User: The target is an XRE family transcriptional regulator from Rhizobium.

Target sequence: MIKRIPPHILAAARVAAKLSQEDLAARADVSRHTIMRAEEKGVGLESQVAIEMALKDAGVVIFEAEPDSLLFGIREIKSSD

Starting antibody Fv, numbered sequentially along each chain: VH: EVQLQQSGAELVRPGALVKLSCKASGFKKSFRSMHWVKQRPEQGLELIGWILVKYGFNIYDPKFQDKASITADTSSNTAYLQLSSLTSEDTAVYYCARGNYDALPYWGQGTTLTVSS VL: DIKMTQSPSSMSASLGESVTITCKASRDVGNEFSWYQQKPWKSPKTLIYYVDKLFDGVPSRFSGSGSGQDYSLTISSLESDDTATYYCLQLYHLPPTFGSGTKLELK

Computed backbone of the complex, before any changes:
């Protein structure tokens, strides 16, 4: 089951990837407004998955710290860019 | 100018396998995602699942997870829905729909599948 | 799965009237909520997205509202062309789910 990621975790992951909201929007093929909503109030899970995949390509993954905890961490990985 | 063109009607026997197609045209870039929707005769709409084309990532409604396989070919801007082990309950119209604005603004014309014993 | 219950399931109305169709979700579905019109033998067409935003080319006599679990589509100044089945959709939770549908016929 895909879990909802808190807006502040999404924002932190983008900053960790050294991306502007515009950069992330382009990579995820969503509007900048969608990124703004994701980082404030949340977005639909289709948009969230697109954002997660773009972050992963840019070298940042988001993970749940413990199963079903709803506590999330951010990890840097080797960028595929 | 934006168009989703689906493959033609299919008449098949129970137990068969069918692959339906949906070609996108008139978009400036390759499509990001494609959804497949089922509608049985005189029934409502059911989302089967969708694919993020760039990543080859699929999500299915659990109801369809053992029935449907969604794929895409970026070189031809075409998405596919494969349905296996067909039964009379698979008789339906199948639509492709492209996501945008967290909605489904663009729809194909539908493909009628008839499973006849 | 999120259940989307539309009310009424069917209705008849006269030209020029206003009607309201409701959609109740079994859980909060946020702003990822849209409305579709489907005529017999045709594919669905998008009317409203993001709760209350009118899709391009849709007449302004269509409007949407709601939040949380309760959403509505209002059609003012009904025209004969509005005879159709209307569906709501949520894309907030997985799997995305359509509402049960509302058939509208003009008398």
């Amino acid at each position: 089951m895909i879990k909802r990621i808190p807006p502040h975790i999404l924002a932190a992951a983008r900053v960790a990837a050294k991306l502007s909201q515009e950069d992330l929007a382009a990579r995820a093929d969503v509007s900048r407004h969608t990124i703004m909503r994701a980082e404030e109030k949340g977005v639909g899970l289709e948009s969230q998955v697109a954002i997660e995949m773009a972050l992963k390509d840019a070298g940042v993954v988001i993970f749940e710290a413990e199963p079903d905890s709803l506590l999330f961490g951010i990890r840097e990985i080797k960028s595929s860019d | 100018e934006v168009q989703l063109q689906q493959s033609g009607a299919e008449l098949v026997r129970p137990g068969a396998l069918v692959k339906l197609s949906c070609k996108a045209s008139g978009f400036k870039k390759s499509f990001r995602s494609m959804h497949w929707v089922k509608q049985r005769p005189e029934q409502g709409l059911e989302l089967i699942g969708w694919i993020l084309v760039k990543y080859g990532f699929n999500i299915y409604d659990p109801k369809f997870q053992d029935k449907a396989s969604i794929t895409a070919d970026t070189s031809s801007n075409t998405a596919y829905l494969q349905l296996s082990s067909l039964t009379s309950e698979d008789t339906a119209v199948y639509y492709c729909a492209r996501g945008n604005y967290d909605a489904l603004p663009y729809w194909g014309q539908g493909t009628t599948l008839t499973v006849s014993s | 799965d999120i259940k989307m219950t539309q009310s009424p399931s069917s209705m008849s109305a006269s030209l020029g009237e206003s009607v309201t169709i409701t959609c109740k979700a079994s859980r909060d579905v946020g702003n990822e909520f849209s409305w579709y019109q489907q005529k017999p033998w045709k594919s669905p067409k998008t009317l409203i997205y993001y709760v209350d935003k009118l899709f391009d080319g849709v007449p302004s006599r269509f409007s949407g509202s709601g939040s949380g679990q309760d959403y509505s589509l209002t059609i003012s100044s009904l025209e004969s062309d509005d005879t159709a089945t209307y569906y709501c959709l949520q894309l907030y939770h997985l799997p995305p789910t359509f509402g049960s549908g509302t058939k509208l016929e003009l008398k």

Reply: All structures and binding outcomes here are computer predictions, not measurements.

User: Heavy-chain Asp102 forms a salt bridge with target Arg37. Does the D102A variant bind more tightly than the starting design?

Reply: No, it is predicted to bind less tightly. Ala102 makes no steady contact, and light-chain Glu32 and Tyr50 also lose Arg37. The carboxylate probably helps hold that arginine in place.

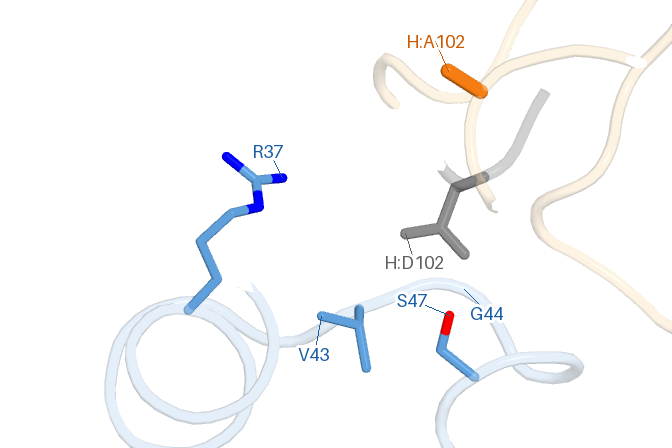
Heavy-chain D102A near target Arg37, with the old side chain gray, the new one orange and target residues blue. In every panel, a dashed line is a polar contact in that particular model; some don't hold up in repeat predictions, and the text doesn't count them.

User: Heavy-chain Tyr55, Phe57 and Ile59 together cover target Ile2, Val49 and Met53, while Asp102 pairs with Arg37. Does heavy-chain Y55N+F57Y+I59T+D102N make the binder stickier?

Reply: No, far less sticky in the model, with no reliable placement on the target. Putting polar groups against a hydrophobic patch while removing a charge may be responsible, but the substitutions cannot be judged separately.

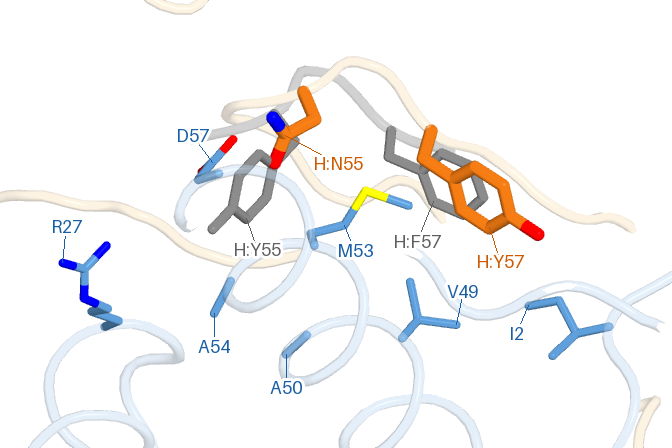
Heavy-chain F57Y and Y55N near target Ile2, Val49 and Met53.

User: Heavy-chain Leu52 rests on target Val49 and Ala50, and light-chain Tyr92 hydrogen-bonds to target Arg4. Heavy-chain Asp102 and light-chain Tyr50 hold target Arg37. Does heavy-chain L52D+D102N with light-chain Y50N+Y92F weaken or strengthen the association?

Reply: It greatly weakens the predicted association, leaving the binding geometry uncertain. A carboxylate facing nonpolar residues and a looser grip on Arg37 are both plausible causes.

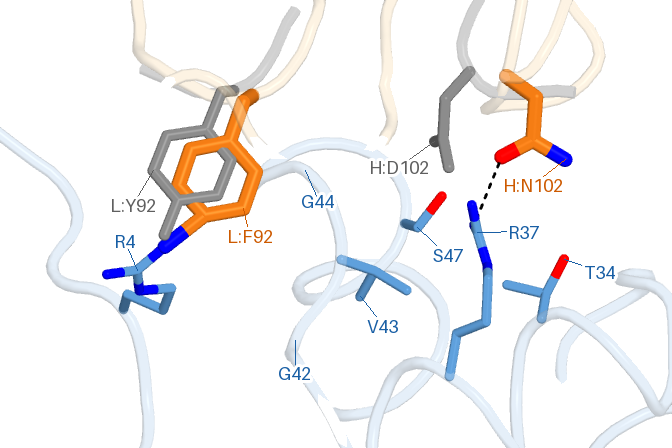
Light-chain Y92F and heavy-chain D102N near target Arg4 and Arg37.

User: Heavy-chain Tyr55 lies against target Met53, and light-chain Tyr92 packs and hydrogen-bonds with target Arg4. Does heavy-chain Y55W with light-chain Y92F impair binding?

Reply: No, predicted binding improves, making this the running best. Trp55 covers target Ala50, Met53 and Ala54 and hydrogen-bonds to Asp57. Phe92 keeps the packing on Arg4, while heavy-chain Asp102 loses its salt bridge. The broad indole probably suits the helix surface, though the two substitutions share the credit.

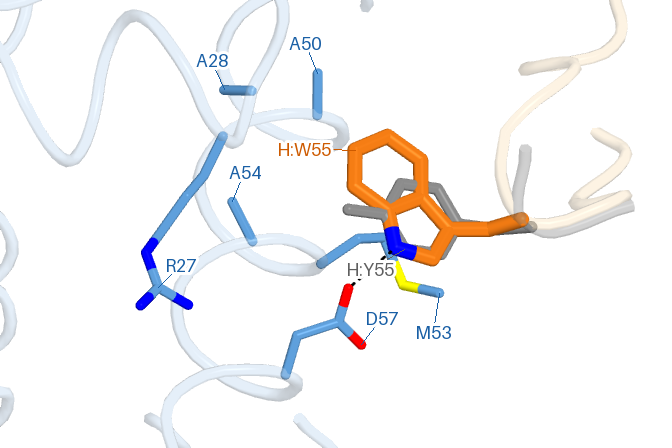
Heavy-chain Y55W near target Ala50, Met53, Ala54 and Asp57.

User: Heavy-chain Phe31 has no lasting target contact. Does the F31K variant bind more tightly than the running best?

Reply: Yes, it is predicted to bind more tightly, and it is carried forward. Lys31 makes no steady contact either. Nearby, heavy-chain Lys29 and Arg32 engage target Asp29, as Arg32 and Ser33 release target Glu46. The effect seems indirect, perhaps through a loop shift or added positive charge near these acids.

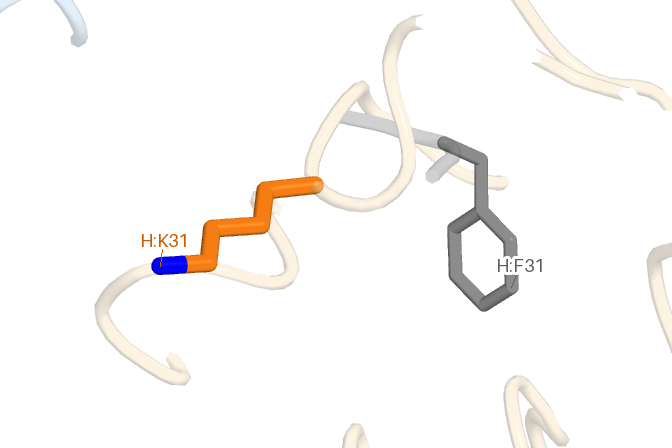
Heavy-chain F31K, with the old binder overlaid on the new pose and no target residue close enough to draw.

User: Light-chain Phe92 now sits against target Arg4, Val43 and Gly44, with backbone hydrogen bonds to Arg4 and Leu45. Does F92L make the binder stickier?

Reply: No, it is computed to be less sticky. Leu92 retains only the packing on Arg4. A flat ring probably spans this site better and keeps the backbone positioned for hydrogen bonding.

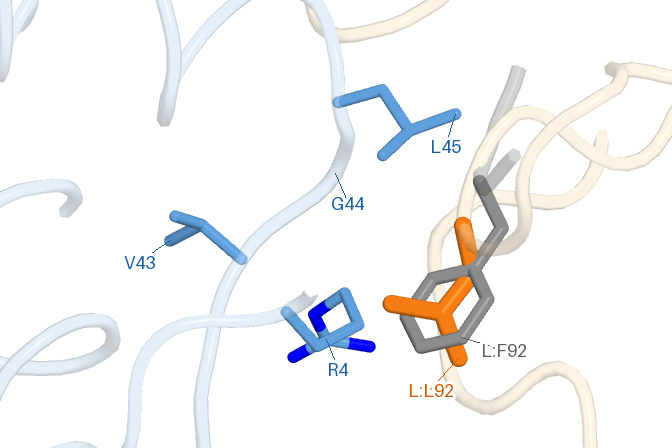
Light-chain F92L near target Arg4, Val43, Gly44 and Leu45.

User: Light-chain Leu94 touches target Ile2 and Leu45. Does L94Y weaken or strengthen the association?

Reply: It strengthens the modelled association and joins the running best. Tyr94 keeps both partners and reaches target Met1, while heavy-chain Ser33 regains its hydrogen bond to target Glu46. The ring likely covers more of the hydrophobic N-terminus.

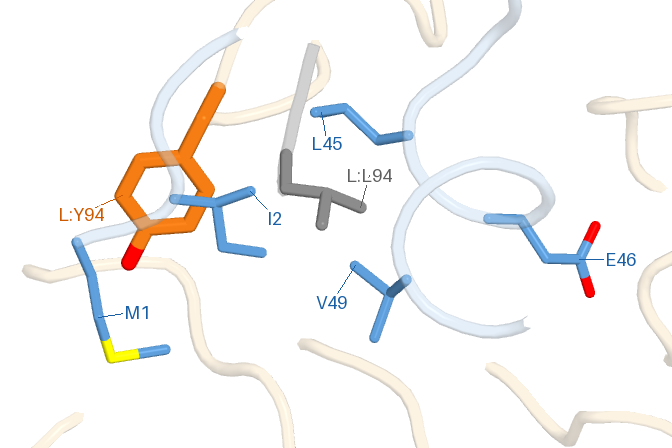
Light-chain L94Y near target Met1, Ile2 and Leu45.

User: Heavy-chain Trp55 covers target Ala28, Ala50, Met53 and Ala54 and hydrogen-bonds to Asp57. Light-chain His93 only grazes target Leu45. Does heavy-chain W55Y with light-chain H93Y impair binding?

Reply: Yes, predicted binding is impaired. Tyr93 reaches target Arg4. Tyr55 bonds to the target Arg27 backbone but gives up Ala28, Ala50 and the Asp57 hydrogen bond. Losing the indole is the likelier cause, consistent with the earlier round that introduces it.

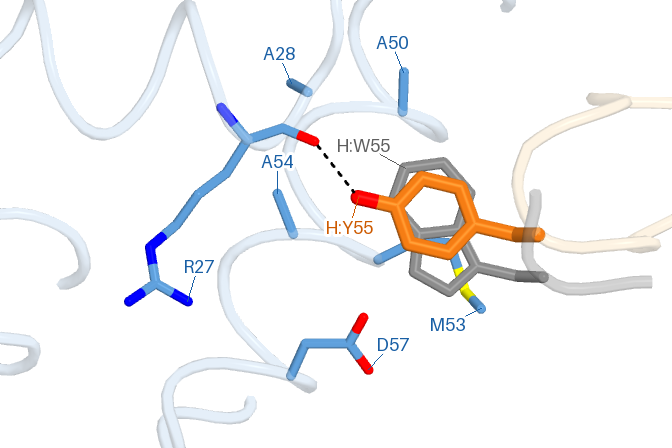
Heavy-chain W55Y near target Arg27, Ala28, Ala50, Met53 and Asp57.

User: Heavy-chain Leu52 leans on target Val49, and heavy-chain Asn58 has no steady partner. Does the L52H+N58Y variant bind more tightly than the running best?

Reply: No, far less tightly by prediction. His52 only brushes target Glu46 and Ala50, Tyr58 finds no partner, and heavy-chain Trp55 loses target Ala50 and its bond to Asp57. A polar ring may fit poorly in leucine's place, although Tyr58 could contribute.

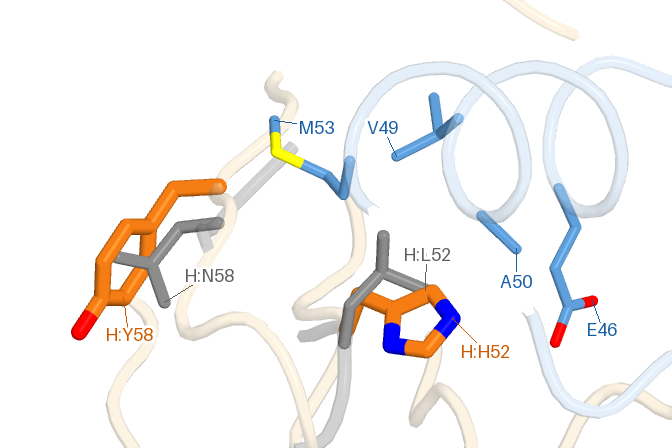
Heavy-chain L52H and N58Y near target Glu46, Val49 and Ala50.

User: Heavy-chain Tyr101 makes no steady contact. Light-chain Glu32 pairs with target Arg37 and touches Val43 and Gly44. Light-chain His93 skims target Leu45, and Tyr94 covers target Met1, Ile2 and Leu45. Does heavy-chain Y101Q with light-chain E32Y+H93Y+Y94H make the binder stickier?

Reply: Yes, stickier in the model, and all four enter the running best. Gln101 hydrogen-bonds to the target Asp29 backbone and, through its own backbone, to Glu46. Tyr32 lies on Val43 and Gly44, Tyr93 meets Arg4, and His94 keeps Ile2 and Leu45. The new contacts apparently outweigh losing the Arg37 salt bridge and heavy-chain Asp102's backbone-directed bonds, but no substitution is isolated.

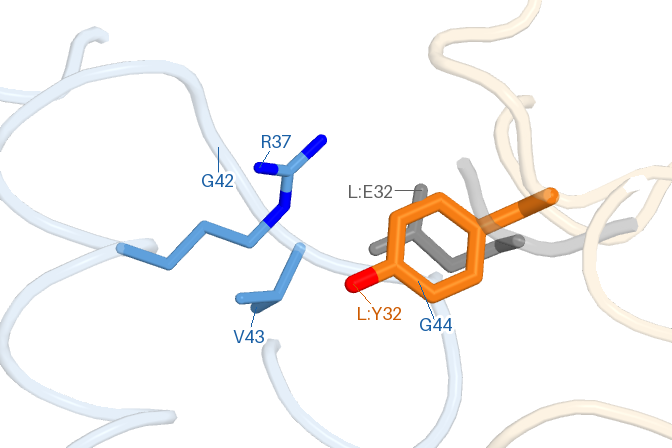
Light-chain E32Y near target Arg37, Val43 and Gly44.

User: In the light chain, Tyr32 covers target Val43 and Gly44, Tyr50 grazes target Arg37, Phe92 touches target Arg4 and Val43, and Pro96 meets target Leu45. Does Y32N+Y50N+F92S+P96Y weaken or strengthen the association?

Reply: It is predicted to weaken it sharply. Asn32 and Tyr96 add hydrogen bonds to the target backbone, and heavy-chain Asp102 recovers Arg37. However, Ser92 loses its packing, and Leu45 loses both Pro96 and heavy-chain Trp50. The polar gains probably cannot replace that nonpolar cover.

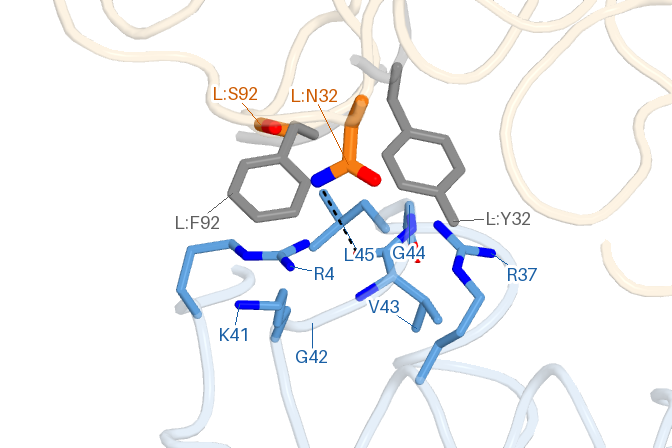
Light-chain Y32N and F92S near target Arg4, Val43, Gly44 and Leu45.

User: Heavy-chain Gly99 is only just in reach of target Glu46. Does G99L impair binding?

Reply: No, predicted binding is about unchanged, so the running best stands. Leu99 presses against Glu46, and heavy-chain Arg32 gains bonds to target Asp29, Glu46 and Ser47. Heavy-chain Lys29 and Gln101 lose Asp29, and Gln101 stops packing on Glu46. The exchanges seem to cancel.

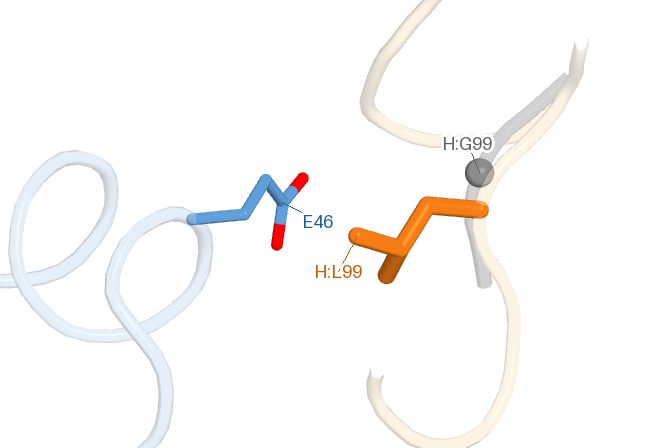
Heavy-chain G99L beside target Glu46.

User: Heavy-chain Ser33 hydrogen-bonds to target Glu46, and Phe57 covers target Val49 and Met53. Light-chain Tyr32 lies on target Val43 and Gly44, and Tyr50 skims target Arg37. Does heavy-chain S33K+F57M with light-chain Y32S+Y50D bind more tightly than the running best?

Reply: No, it is expected to bind less tightly. Asp50 forms a salt bridge with Arg37, and Met57 keeps the same partners. But Lys33 touches Glu46 without pairing with it, Ser32 trades packing for a bond to the Gly44 backbone, and heavy-chain Gln101 loses Asp29. Crowding at Glu46 and the missing tyrosine ring may both matter.

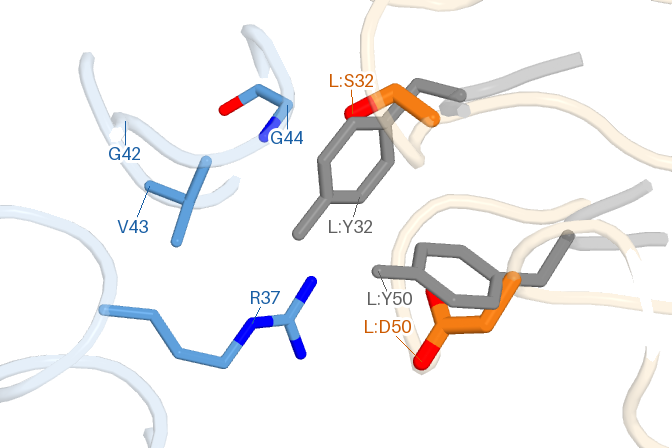
Light-chain Y32S and Y50D near target Arg37, Val43 and Gly44.

User: Heavy-chain Phe57 rests on target Val49 and Met53. Does F57W alone make the binder stickier?

Reply: No, it is modelled as about equally sticky and is not kept. Trp57 also reaches target Ile2, but the extra bulk seems to add little.

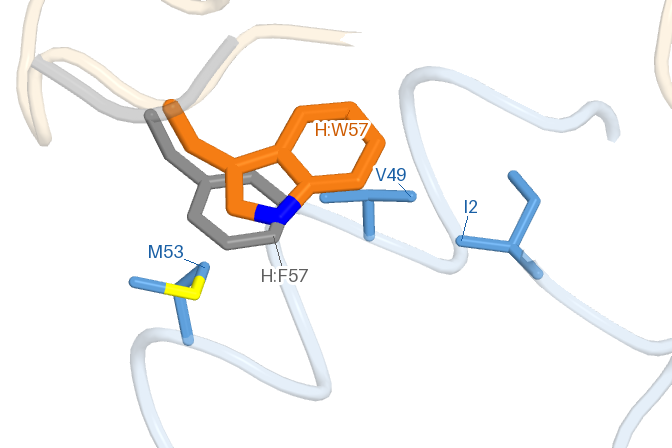
Heavy-chain F57W near target Ile2, Val49 and Met53.

User: With heavy-chain Phe57 still on target Val49 and Met53, does F57I weaken or strengthen the association?

Reply: It does neither in the prediction, so Phe57 stays. Ile57 keeps Met53, and heavy-chain Ile59 takes over Val49. The position seems to tolerate hydrophobic side chains of different sizes.

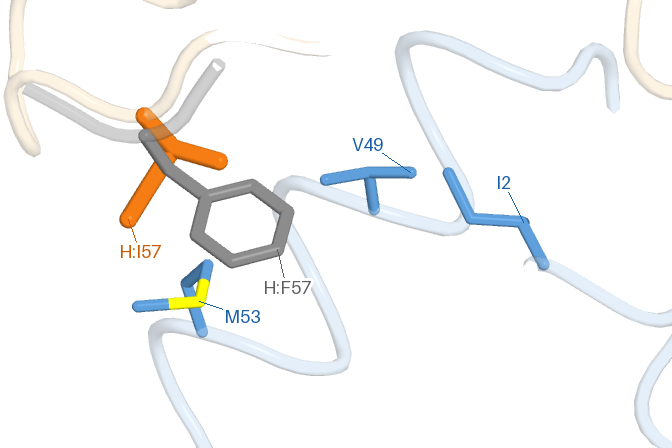
Heavy-chain F57I near target Ile2, Val49 and Met53.

User: Heavy-chain Gly99 makes only glancing contact with target Glu46. Does G99P impair binding?

Reply: Yes, computed binding is impaired. Pro99 packs against Glu46, and heavy-chain Lys29 and Gln101 lose the same contacts as with leucine, this time without compensation from heavy-chain Arg32. Proline's rigid backbone may hinder the loop from adjusting.

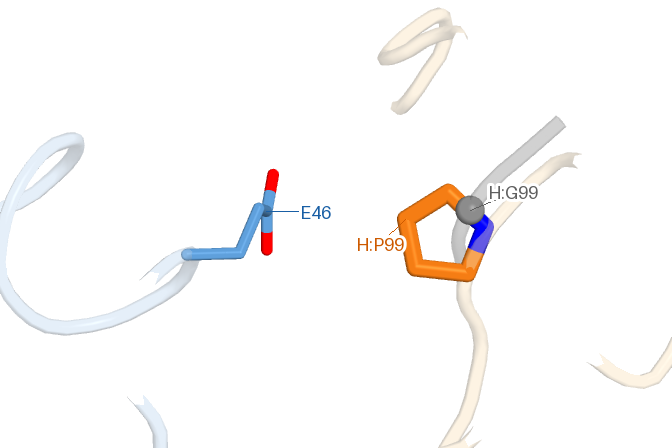
Heavy-chain G99P beside target Glu46.

User: Which design is best overall?

Reply: It carries heavy-chain F31K+Y55W+Y101Q and light-chain E32Y+Y92F+H93Y+L94H. Its modelled interface is confident, and it is predicted to bind far better than the starting design.

Final sequence: VH: EVQLQQSGAELVRPGALVKLSCKASGFKKSKRSMHWVKQRPEQGLELIGWILVKWGFNIYDPKFQDKASITADTSSNTAYLQLSSLTSEDTAVYYCARGNQDALPYWGQGTTLTVSS VL: DIKMTQSPSSMSASLGESVTITCKASRDVGNYFSWYQQKPWKSPKTLIYYVDKLFDGVPSRFSGSGSGQDYSLTISSLESDDTATYYCLQLFYHPPTFGSGTKLELK

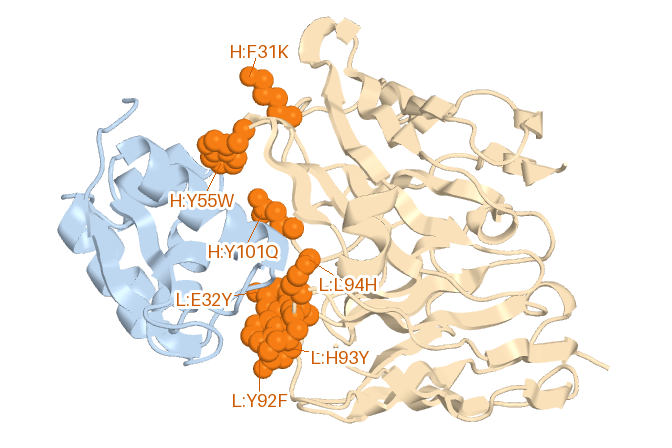
The final complex, with the target pale blue, the binder pale orange and side chains that differ from the start as orange spheres.

User: What does this target want from a binder?

Reply: The predictions favor nonpolar cover of the target helix from Leu45 to Ala54. In the heavy chain, that means Trp50, Leu52, a hydrophobic residue at 57, and Trp55, which also bonds to target Asp57. Light-chain Pro96 helps enclose target Leu45, and aromatic rings at light-chain 32 and 92–94 cover target Ile2, Arg4 and Val43 to Leu45.

Target Asp29 and Glu46 favor well-placed polar partners, supplied by heavy-chain Lys29, Ser33 and Gln101, and lysine is preferred over phenylalanine at heavy-chain 31. Salt bridges to target Arg37 seem useful in the starting design, but the best design does without them.

The predictions argue against leucine at light-chain 92 and proline at heavy-chain 99. From combined substitutions, and so less certainly, they also argue against polar residues at heavy-chain 52 and against trading interface rings for small polar side chains, even when new hydrogen bonds form.